Student: The target is ribosome hibernation promoting factor from Planctomycetota.

Target sequence: MQVIVSARHGQLSAATQERVTEKVEKLRRFFDRITRIEVTVNLENREAPNVEVCVSAEHTSDFVASDTGELSAALDSVIHKLEQQLRKHKEKIQDGHRKPGRKQLEPPSVGDTGDDGEAEQ

Starting minibinder: GIPPTLIVLANGNVLGVFVEVDEPVSEEERRRIVREVLESGEYEVAPATPEELRILQEVARRKGYVMLAVLRRKR

Backbone model:
């Protein structure tokens, strides 16, 4: 698995780069087919950087998420979004091996029978 | 100037210094940009392995970056 951290319009300290790498490497625990994680931090607005993470895996299209804000919080938000995408992907694989059940049940309506008799004056 | 794009490999040891320009970068501009990165004291000019170069060149092609230098983290 390859992890790449890029900074645009600024620099990240080595310590910050290490912290970012450590955080995104945890995504491997959710999906072991990951082959590459690429983090791009845009520092054009230093008070609210944009963080984008692209996860590449075997036999599937890339998973991408982004957010803007304080670097640590934005990164945590992006990681959470990617975890949800990876979980959905795993559920799709499992449902595809089982016949997917499309249960299209409308919620039961607490309907009254106020039908054709409703008229306004 | 245009700020460089910095890339660190997973081991944290190698940094590619890139720019996103359509026009050629003069040798003088390249030296200035690389010097600014070296001012941190965290990196030094050193050769990369063939695999490290391959990774950096792939990123450059995919993103449309121009590679100015390859630096190695000081110990």
């Amino acid at each position: 698995m390859q992890v790449i951290v890029s900074a645009r319009h600024g620099q990240l300290s080595a310590a910050t780069q290490e912290r970012v790498t450590e955080k995104v490497e945890k995504l491997r625990r959710f999906f072991d087919r990951i082959t590459r994680i690429e983090v791009t931090v845009n520092l054009e607005n230093r008070e609210a950087p944009n963080v984008e993470v692209c996860v590449s895996a075997e036999h599937t299209s890339d998973f991408v998420a982004s957010d803007t804000g304080e670097l640590s919080a934005a990164l945590d938000s992006v990681i959470h979004k990617l975890e949800q995408q990876l979980r959905k992907h795993k559920e799709k694989i499992q449902d595809g091996h089982r016949k997917p059940g499309r249960k299209q049940l409308e919620p039961p309506s607490v309907g009254d029978t106020g039908d054709d008799g409703e008229a306004e004056q | 100037g245009i700020p460089p794009t910095l890339i660190v490999l997973a081991n944290g040891n190698v940094l590619g210094v890139f720019v996103e320009v359509d026009e050629p970068v003069s040798e003088e501009e390249r030296r200035r940009i690389v010097r600014e990165v070296l001012e941190s004291g965290e990196y030094e000019v050193a050769p990369a392995t063939p695999e490290e170069l391959r990774i950096l060149q792939e990123v450059a092609r995919r993103k449309g970056y121009v590679m100015l230098a390859v630096l190695r983290r000081k110990r």

Tutor: The structures, and whether each swap helps or hurts binding, are computed predictions that no measurement has confirmed.

Student: The first swap in the binder is E20P. E20, on the second strand, forms a salt bridge with target R8. What happens?

Tutor: The variant is predicted to bind more weakly, so the starting design remains the running best. No reliable binding arrangement emerges. Proline cannot pair with arginine's charge and lacks the backbone NH that strands use for hydrogen bonds, so both interface and fold may suffer.

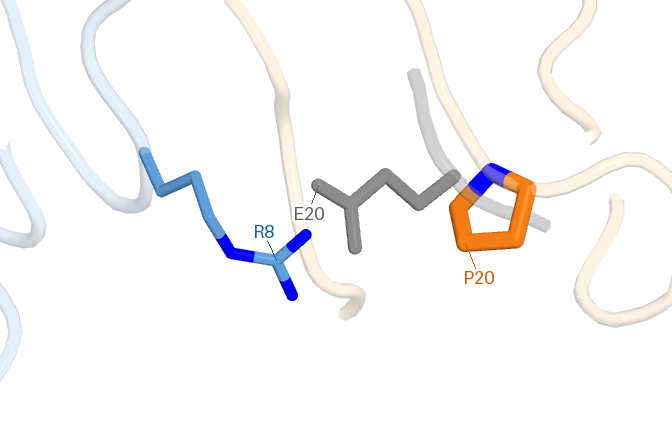
E20P is shown with target R8, with the old side chain in gray, the new one in orange and the target in blue. In every panel, a dashed line is a polar contact in that particular model; only those that persist from model to model count as bonds in the text.

Student: What about V8H? V8, on the binder's first strand, pairs its backbone with target V5 and rests against target Q17.

Tutor: It comes out ahead in the prediction and becomes the running best. Histidine keeps the same contacts, so they don't explain the gain, though a polar side chain may suit the amide of Q17.

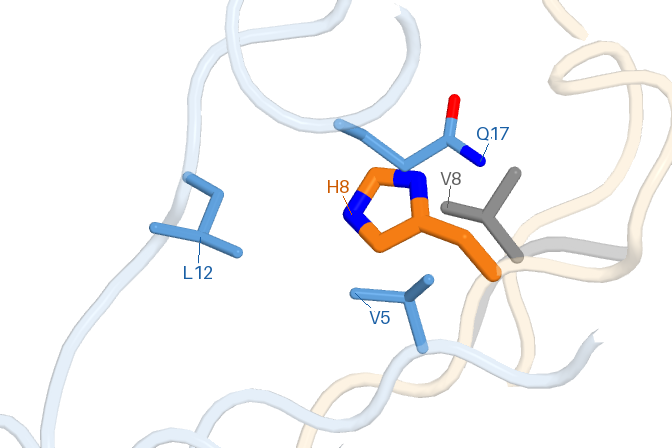
V8H is shown with target V5, L12 and Q17.

Student: Next is P4F. This binder loop proline only grazes target A7, R8 and H9.

Tutor: Predicted binding is far weaker, and the complex can no longer be modelled with confidence. Proline may matter for holding the loop's shape, even though it touches little.

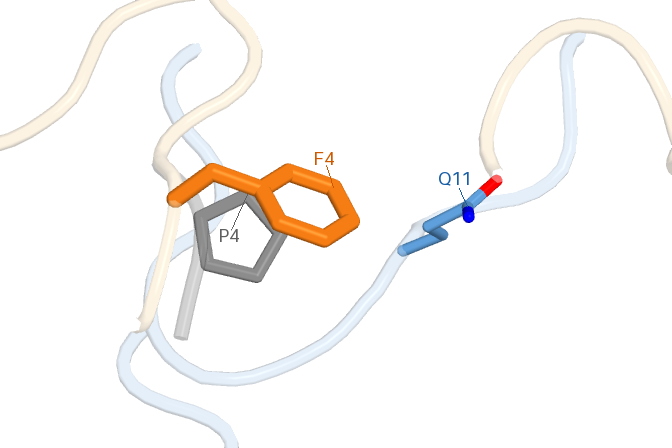
P4F appears with target Q11.

Student: And H8E, replacing the histidine that pairs with target V5 and lies against target Q17?

Tutor: That falls far behind in the prediction, so H8 stays. With no dependable structure to inspect, I can only infer that a negative charge is costly here, perhaps because binding would partly shield it from water.

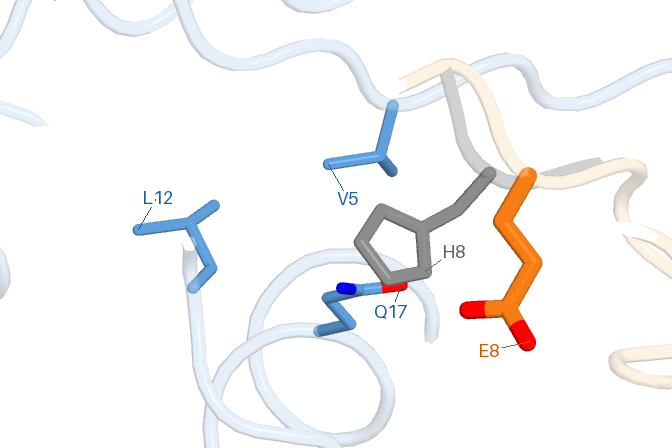
H8E is drawn with target V5, L12 and Q17.

Student: H8S replaces that same histidine, beside target V5 and Q17. How does it fare?

Tutor: It is predicted to bind more tightly and is the new running best. S8 keeps the backbone pairing and adds hydrogen bonds to target Q17 and the backbone of target V5. Elsewhere, binder N11 meets target T21, binder Y43 hydrogen-bonds to Q17, and binder K63 regains a salt bridge with target E38. A small, neutral hydroxyl probably fits well between the paired chains.

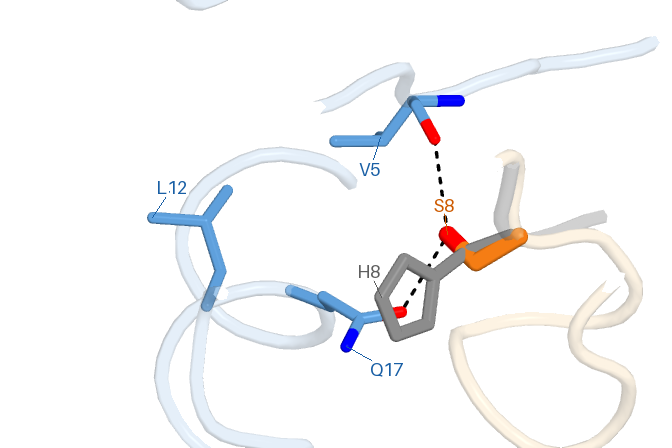
H8S is shown alongside target V5, L12 and Q17.

Student: What does L6E do? L6, in the binder's loop, makes a backbone hydrogen bond with target A7 and leans on target Q11.

Tutor: The prediction puts it far behind. The binder slides along the target: E6 pairs with target H9, and binder S8 leaves target V5 for A7. Leucine's nonpolar bulk may help seat the loop in a way that charged glutamate cannot.

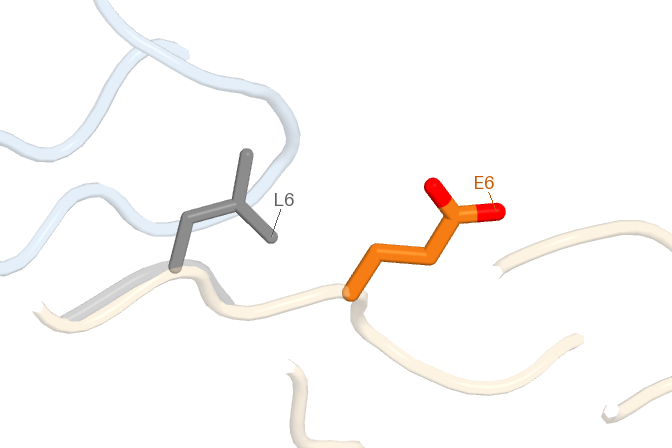
L6E is shown with the old binder laid onto the new pose and no target residue near enough to draw.

Student: Then comes N11E+V37I. Binder N11 contacts target E18 and T21, while V37, on the binder's first helix, brushes target Q11.

Tutor: Together they give much weaker predicted binding. E11 has no lasting target contact, and I37 still only brushes Q11. Binder A10 gains backbone pairing with target V3, but binder K63 loses its salt bridge. Repulsion between E11 and target E18 is plausible, although neither swap is tried alone.

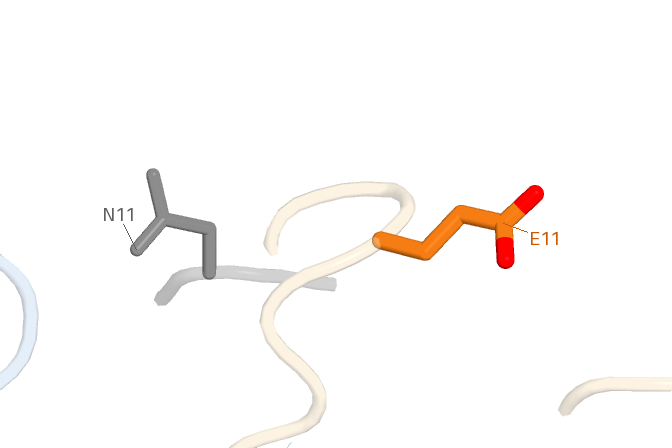
N11E is shown with the old binder laid onto the new pose and no target residue within drawing range.

Student: How about L15I? L15, on the binder's second strand, has just a glancing contact with target Q17.

Tutor: This variant is predicted to bind far more weakly. Isoleucine touches Q17 just as lightly, so the contacts offer no explanation. Its branching near the backbone might disturb the binder's own packing.

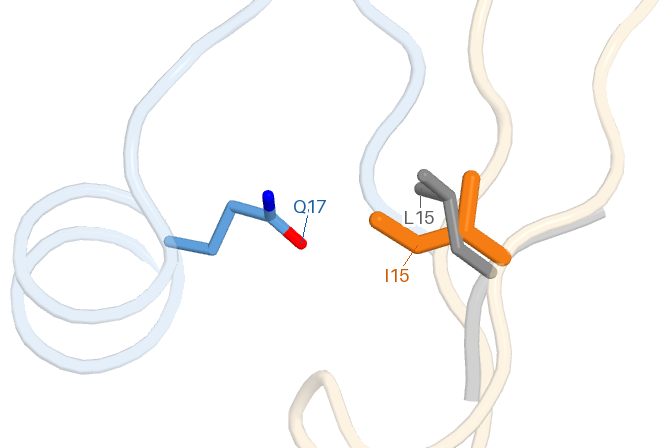
L15I appears with target Q17.

Student: I7Y changes a residue on the binder's first strand that sits against target S6. What is the result?

Tutor: It comes out far behind in the prediction. Y7 touches target I4 and S6 and hydrogen-bonds to target E38. However, binder S8 loses its extra hydrogen bond to the target V5 backbone, and binder I55 loses target Q2. The large ring may gain its contacts at the expense of its neighbours' fit.

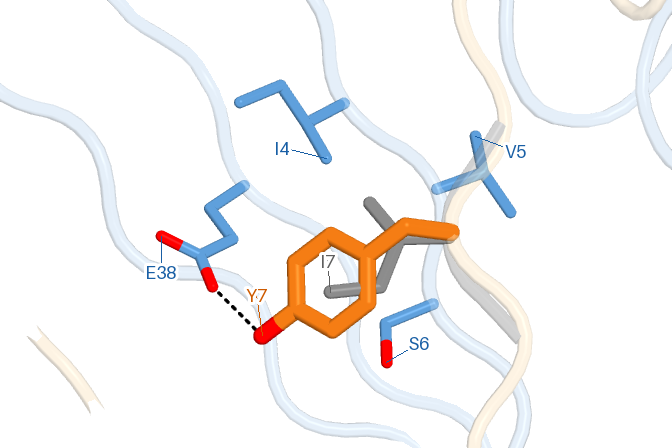
I7Y is drawn with target I4, V5, S6 and E38.

Student: And L9I? L9, on the same strand, packs against target I4.

Tutor: Tighter binding is predicted, so I9 joins S8 in the running best. It still packs against I4, while binder N11 loses its packing with target T21. Those contacts don't account for the gain, but isoleucine's preference for strands may steady this segment.

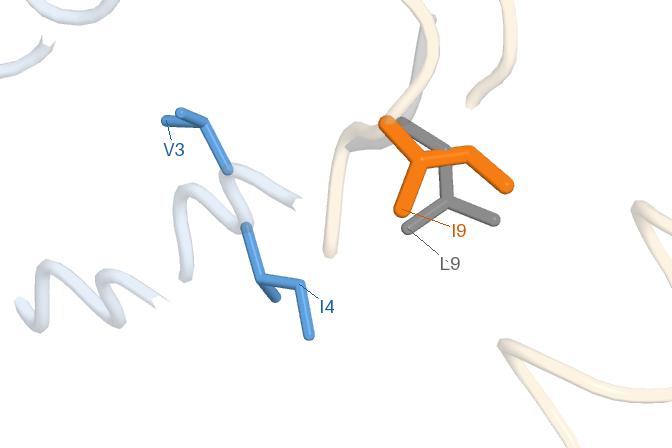
L9I is shown with target V3 and I4.

Student: What about L6M, at the leucine that pairs with target A7 and touches target Q11?

Tutor: The variant lands far behind in the prediction. Methionine preserves both contacts, yet binder S8 loses its extra bond to the target V5 backbone. Since glutamate also fares badly here, leucine's particular shape may matter more than being nonpolar alone.

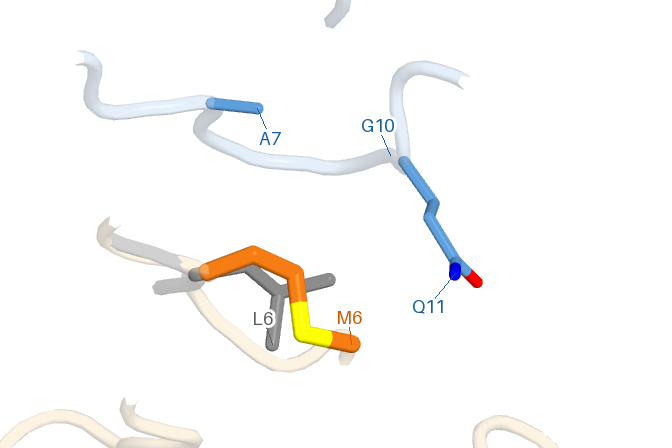
L6M appears with target A7, G10 and Q11.

Student: Next is S8L. The serine hydrogen-bonds with target Q17 and the backbone of target V5.

Tutor: It is predicted to bind more weakly, and S8 is kept. The binder slides, so L8 pairs with target A7 and rests on target Q11, while binder L6 moves to target H9. Serine leads histidine, valine, leucine and glutamate in these comparisons, which suggests this position prefers something small, polar and uncharged.

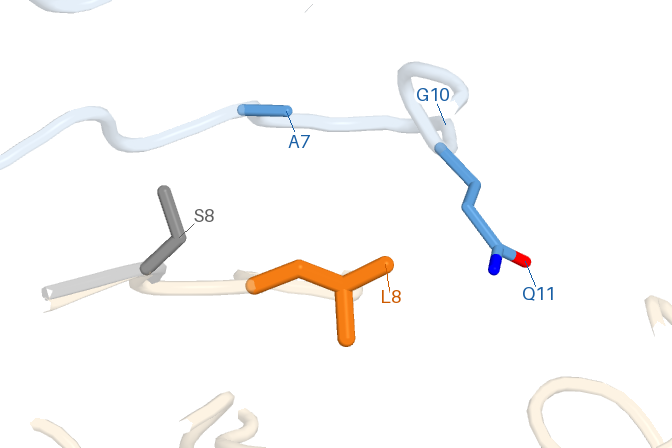
S8L is shown with target A7, G10 and Q11, with the old binder laid onto the new pose.

Student: What happens with A10Y? In the running best, this first-strand alanine has no consistent contact with the target.

Tutor: Predicted binding is about the same, so the swap is not carried forward. Y10 pairs its backbone with target V5, packs against target V5, L12 and Q17, and hydrogen-bonds to the L12 backbone. The binder shifts as well, with its L6 trading target A7 and Q11 for H9 and G10. The gains and losses may simply cancel.

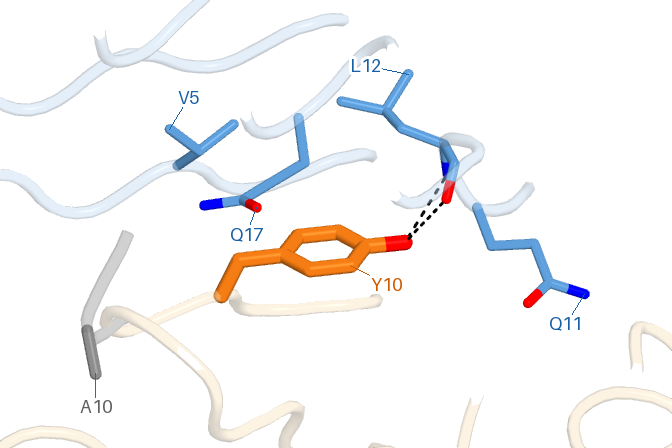
A10Y is shown with target V5, Q11, L12 and Q17, with the old binder laid onto the new pose.

Student: And P4L? That binder proline now lightly touches target A7 and H9.

Tutor: It comes out behind in the prediction. L4 gains a backbone hydrogen bond with target H9, but binder S8 loses its extra bond to target V5, and binder K63 its salt bridge with target E38. As with phenylalanine, giving up proline's rigidity may be the cost.

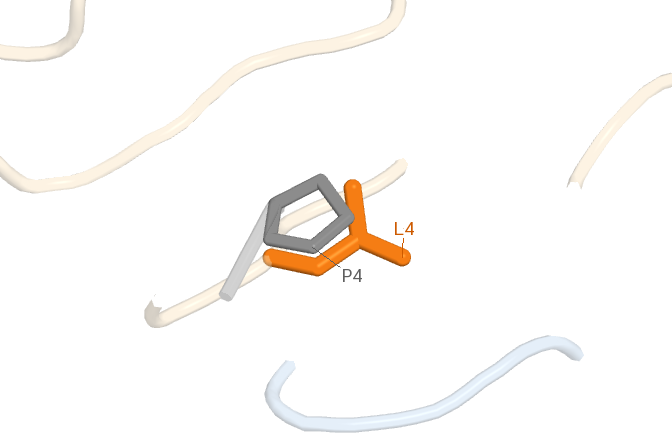
P4L is shown with no target residue close enough to draw.

Student: How does A10Y+N11Y do? Binder A10 has no stable target contact, and binder N11 now only skims target E18 and T21.

Tutor: The pair is predicted to bind more tightly and becomes the running best. Y10 makes the same contacts as it does alone, and Y11 lies against target Q2. The binder shifts again, with its L6 pairing with target H9 and G10. Because A10Y alone changes little, N11Y appears to tip the balance, perhaps by securing the end of the shifted strand. Whether it would help without Y10 is unknown.

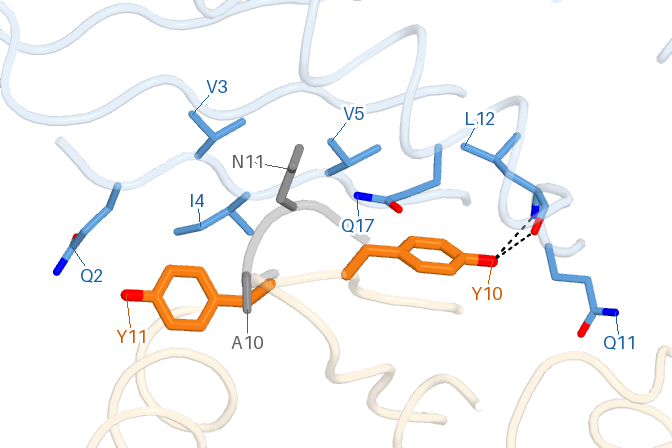
A10Y+N11Y is shown with target residues including Q2, V5, L12 and Q17, with the old binder laid onto the new pose.

Student: What about S40A? S40, on the binder's first helix, scarcely reaches target Q11.

Tutor: The prediction is essentially level, and the running best keeps serine. Alanine has the same faint contact, so the hydroxyl probably contributes little.

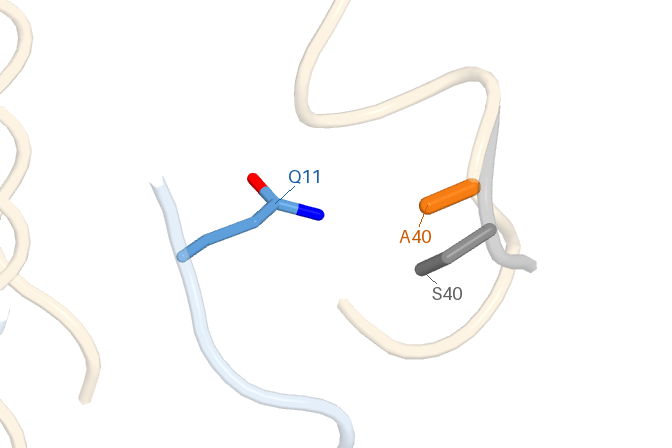
S40A appears with target Q11.

Student: And G12F? This glycine, in the loop after the binder's first strand, grazes target Q17.

Tutor: Far weaker binding is predicted, so G12 stays. The binder finds no convincing placement on the target. Glycine may allow a turn that phenylalanine would strain, or the ring may lack room.

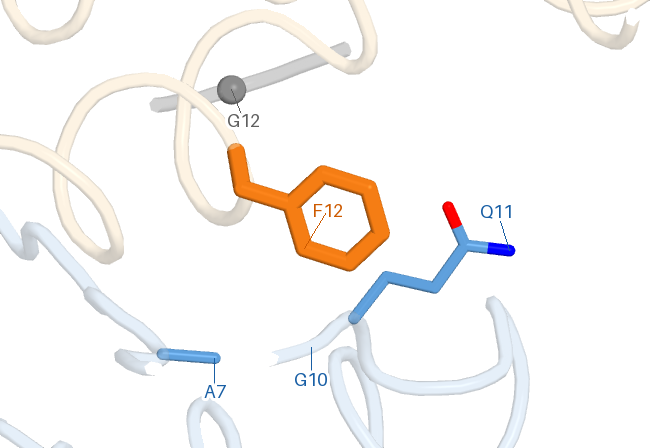
G12F is shown with target A7, G10 and Q11, with the variant laid onto the earlier design's pose.

Student: Which design is best overall?

Tutor: The one carrying V8S+L9I+A10Y+N11Y. It is predicted to bind far more tightly than the start, and its interface is modelled with confidence.

Final sequence: GIPPTLISIYYGNVLGVFVEVDEPVSEEERRRIVREVLESGEYEVAPATPEELRILQEVARRKGYVMLAVLRRKR

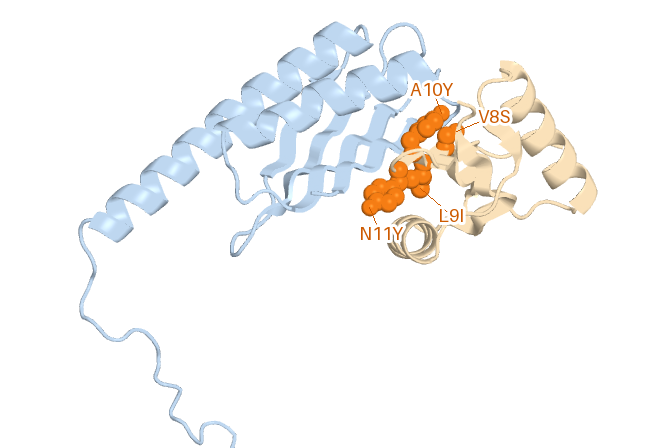
The whole final complex is shown with the target in pale blue, the binder in pale orange and the side chains that differ from the start as orange spheres.

Student: So what does this target want from a binder?

Tutor: The predictions favor a binder that pairs its backbone along the target's first strand and the following loop: binder Y10 with target V5, S8 with A7, and L6 with H9 and G10. On that binder segment, they favor leucine at 6, isoleucine at 7 and 9, and a small, neutral, polar residue at 8, although those comparisons precede the shift in pairing. Tyrosines at 10 and 11 are favored together, the first against target V5, L12 and Q17 and the second against target Q2.

Around that core, binder E20, E58, R62 and R73 form salt bridges with target R8, R36, E38 and E18, respectively. Nonpolar binder I55 and V59 cover target I4, and binder E42 hydrogen-bonds to the backbone of target A14. Of these binder positions, only 20 is probed by a swap.

In the binder, the predictions argue against replacing P4 or G12 with bulky residues, putting proline at 20 or tyrosine at 7, and placing glutamate at 6, 8 or possibly 11. Even mild swaps such as L6M and L15I can cost a great deal of predicted binding, and a new contact has to be weighed against those it displaces.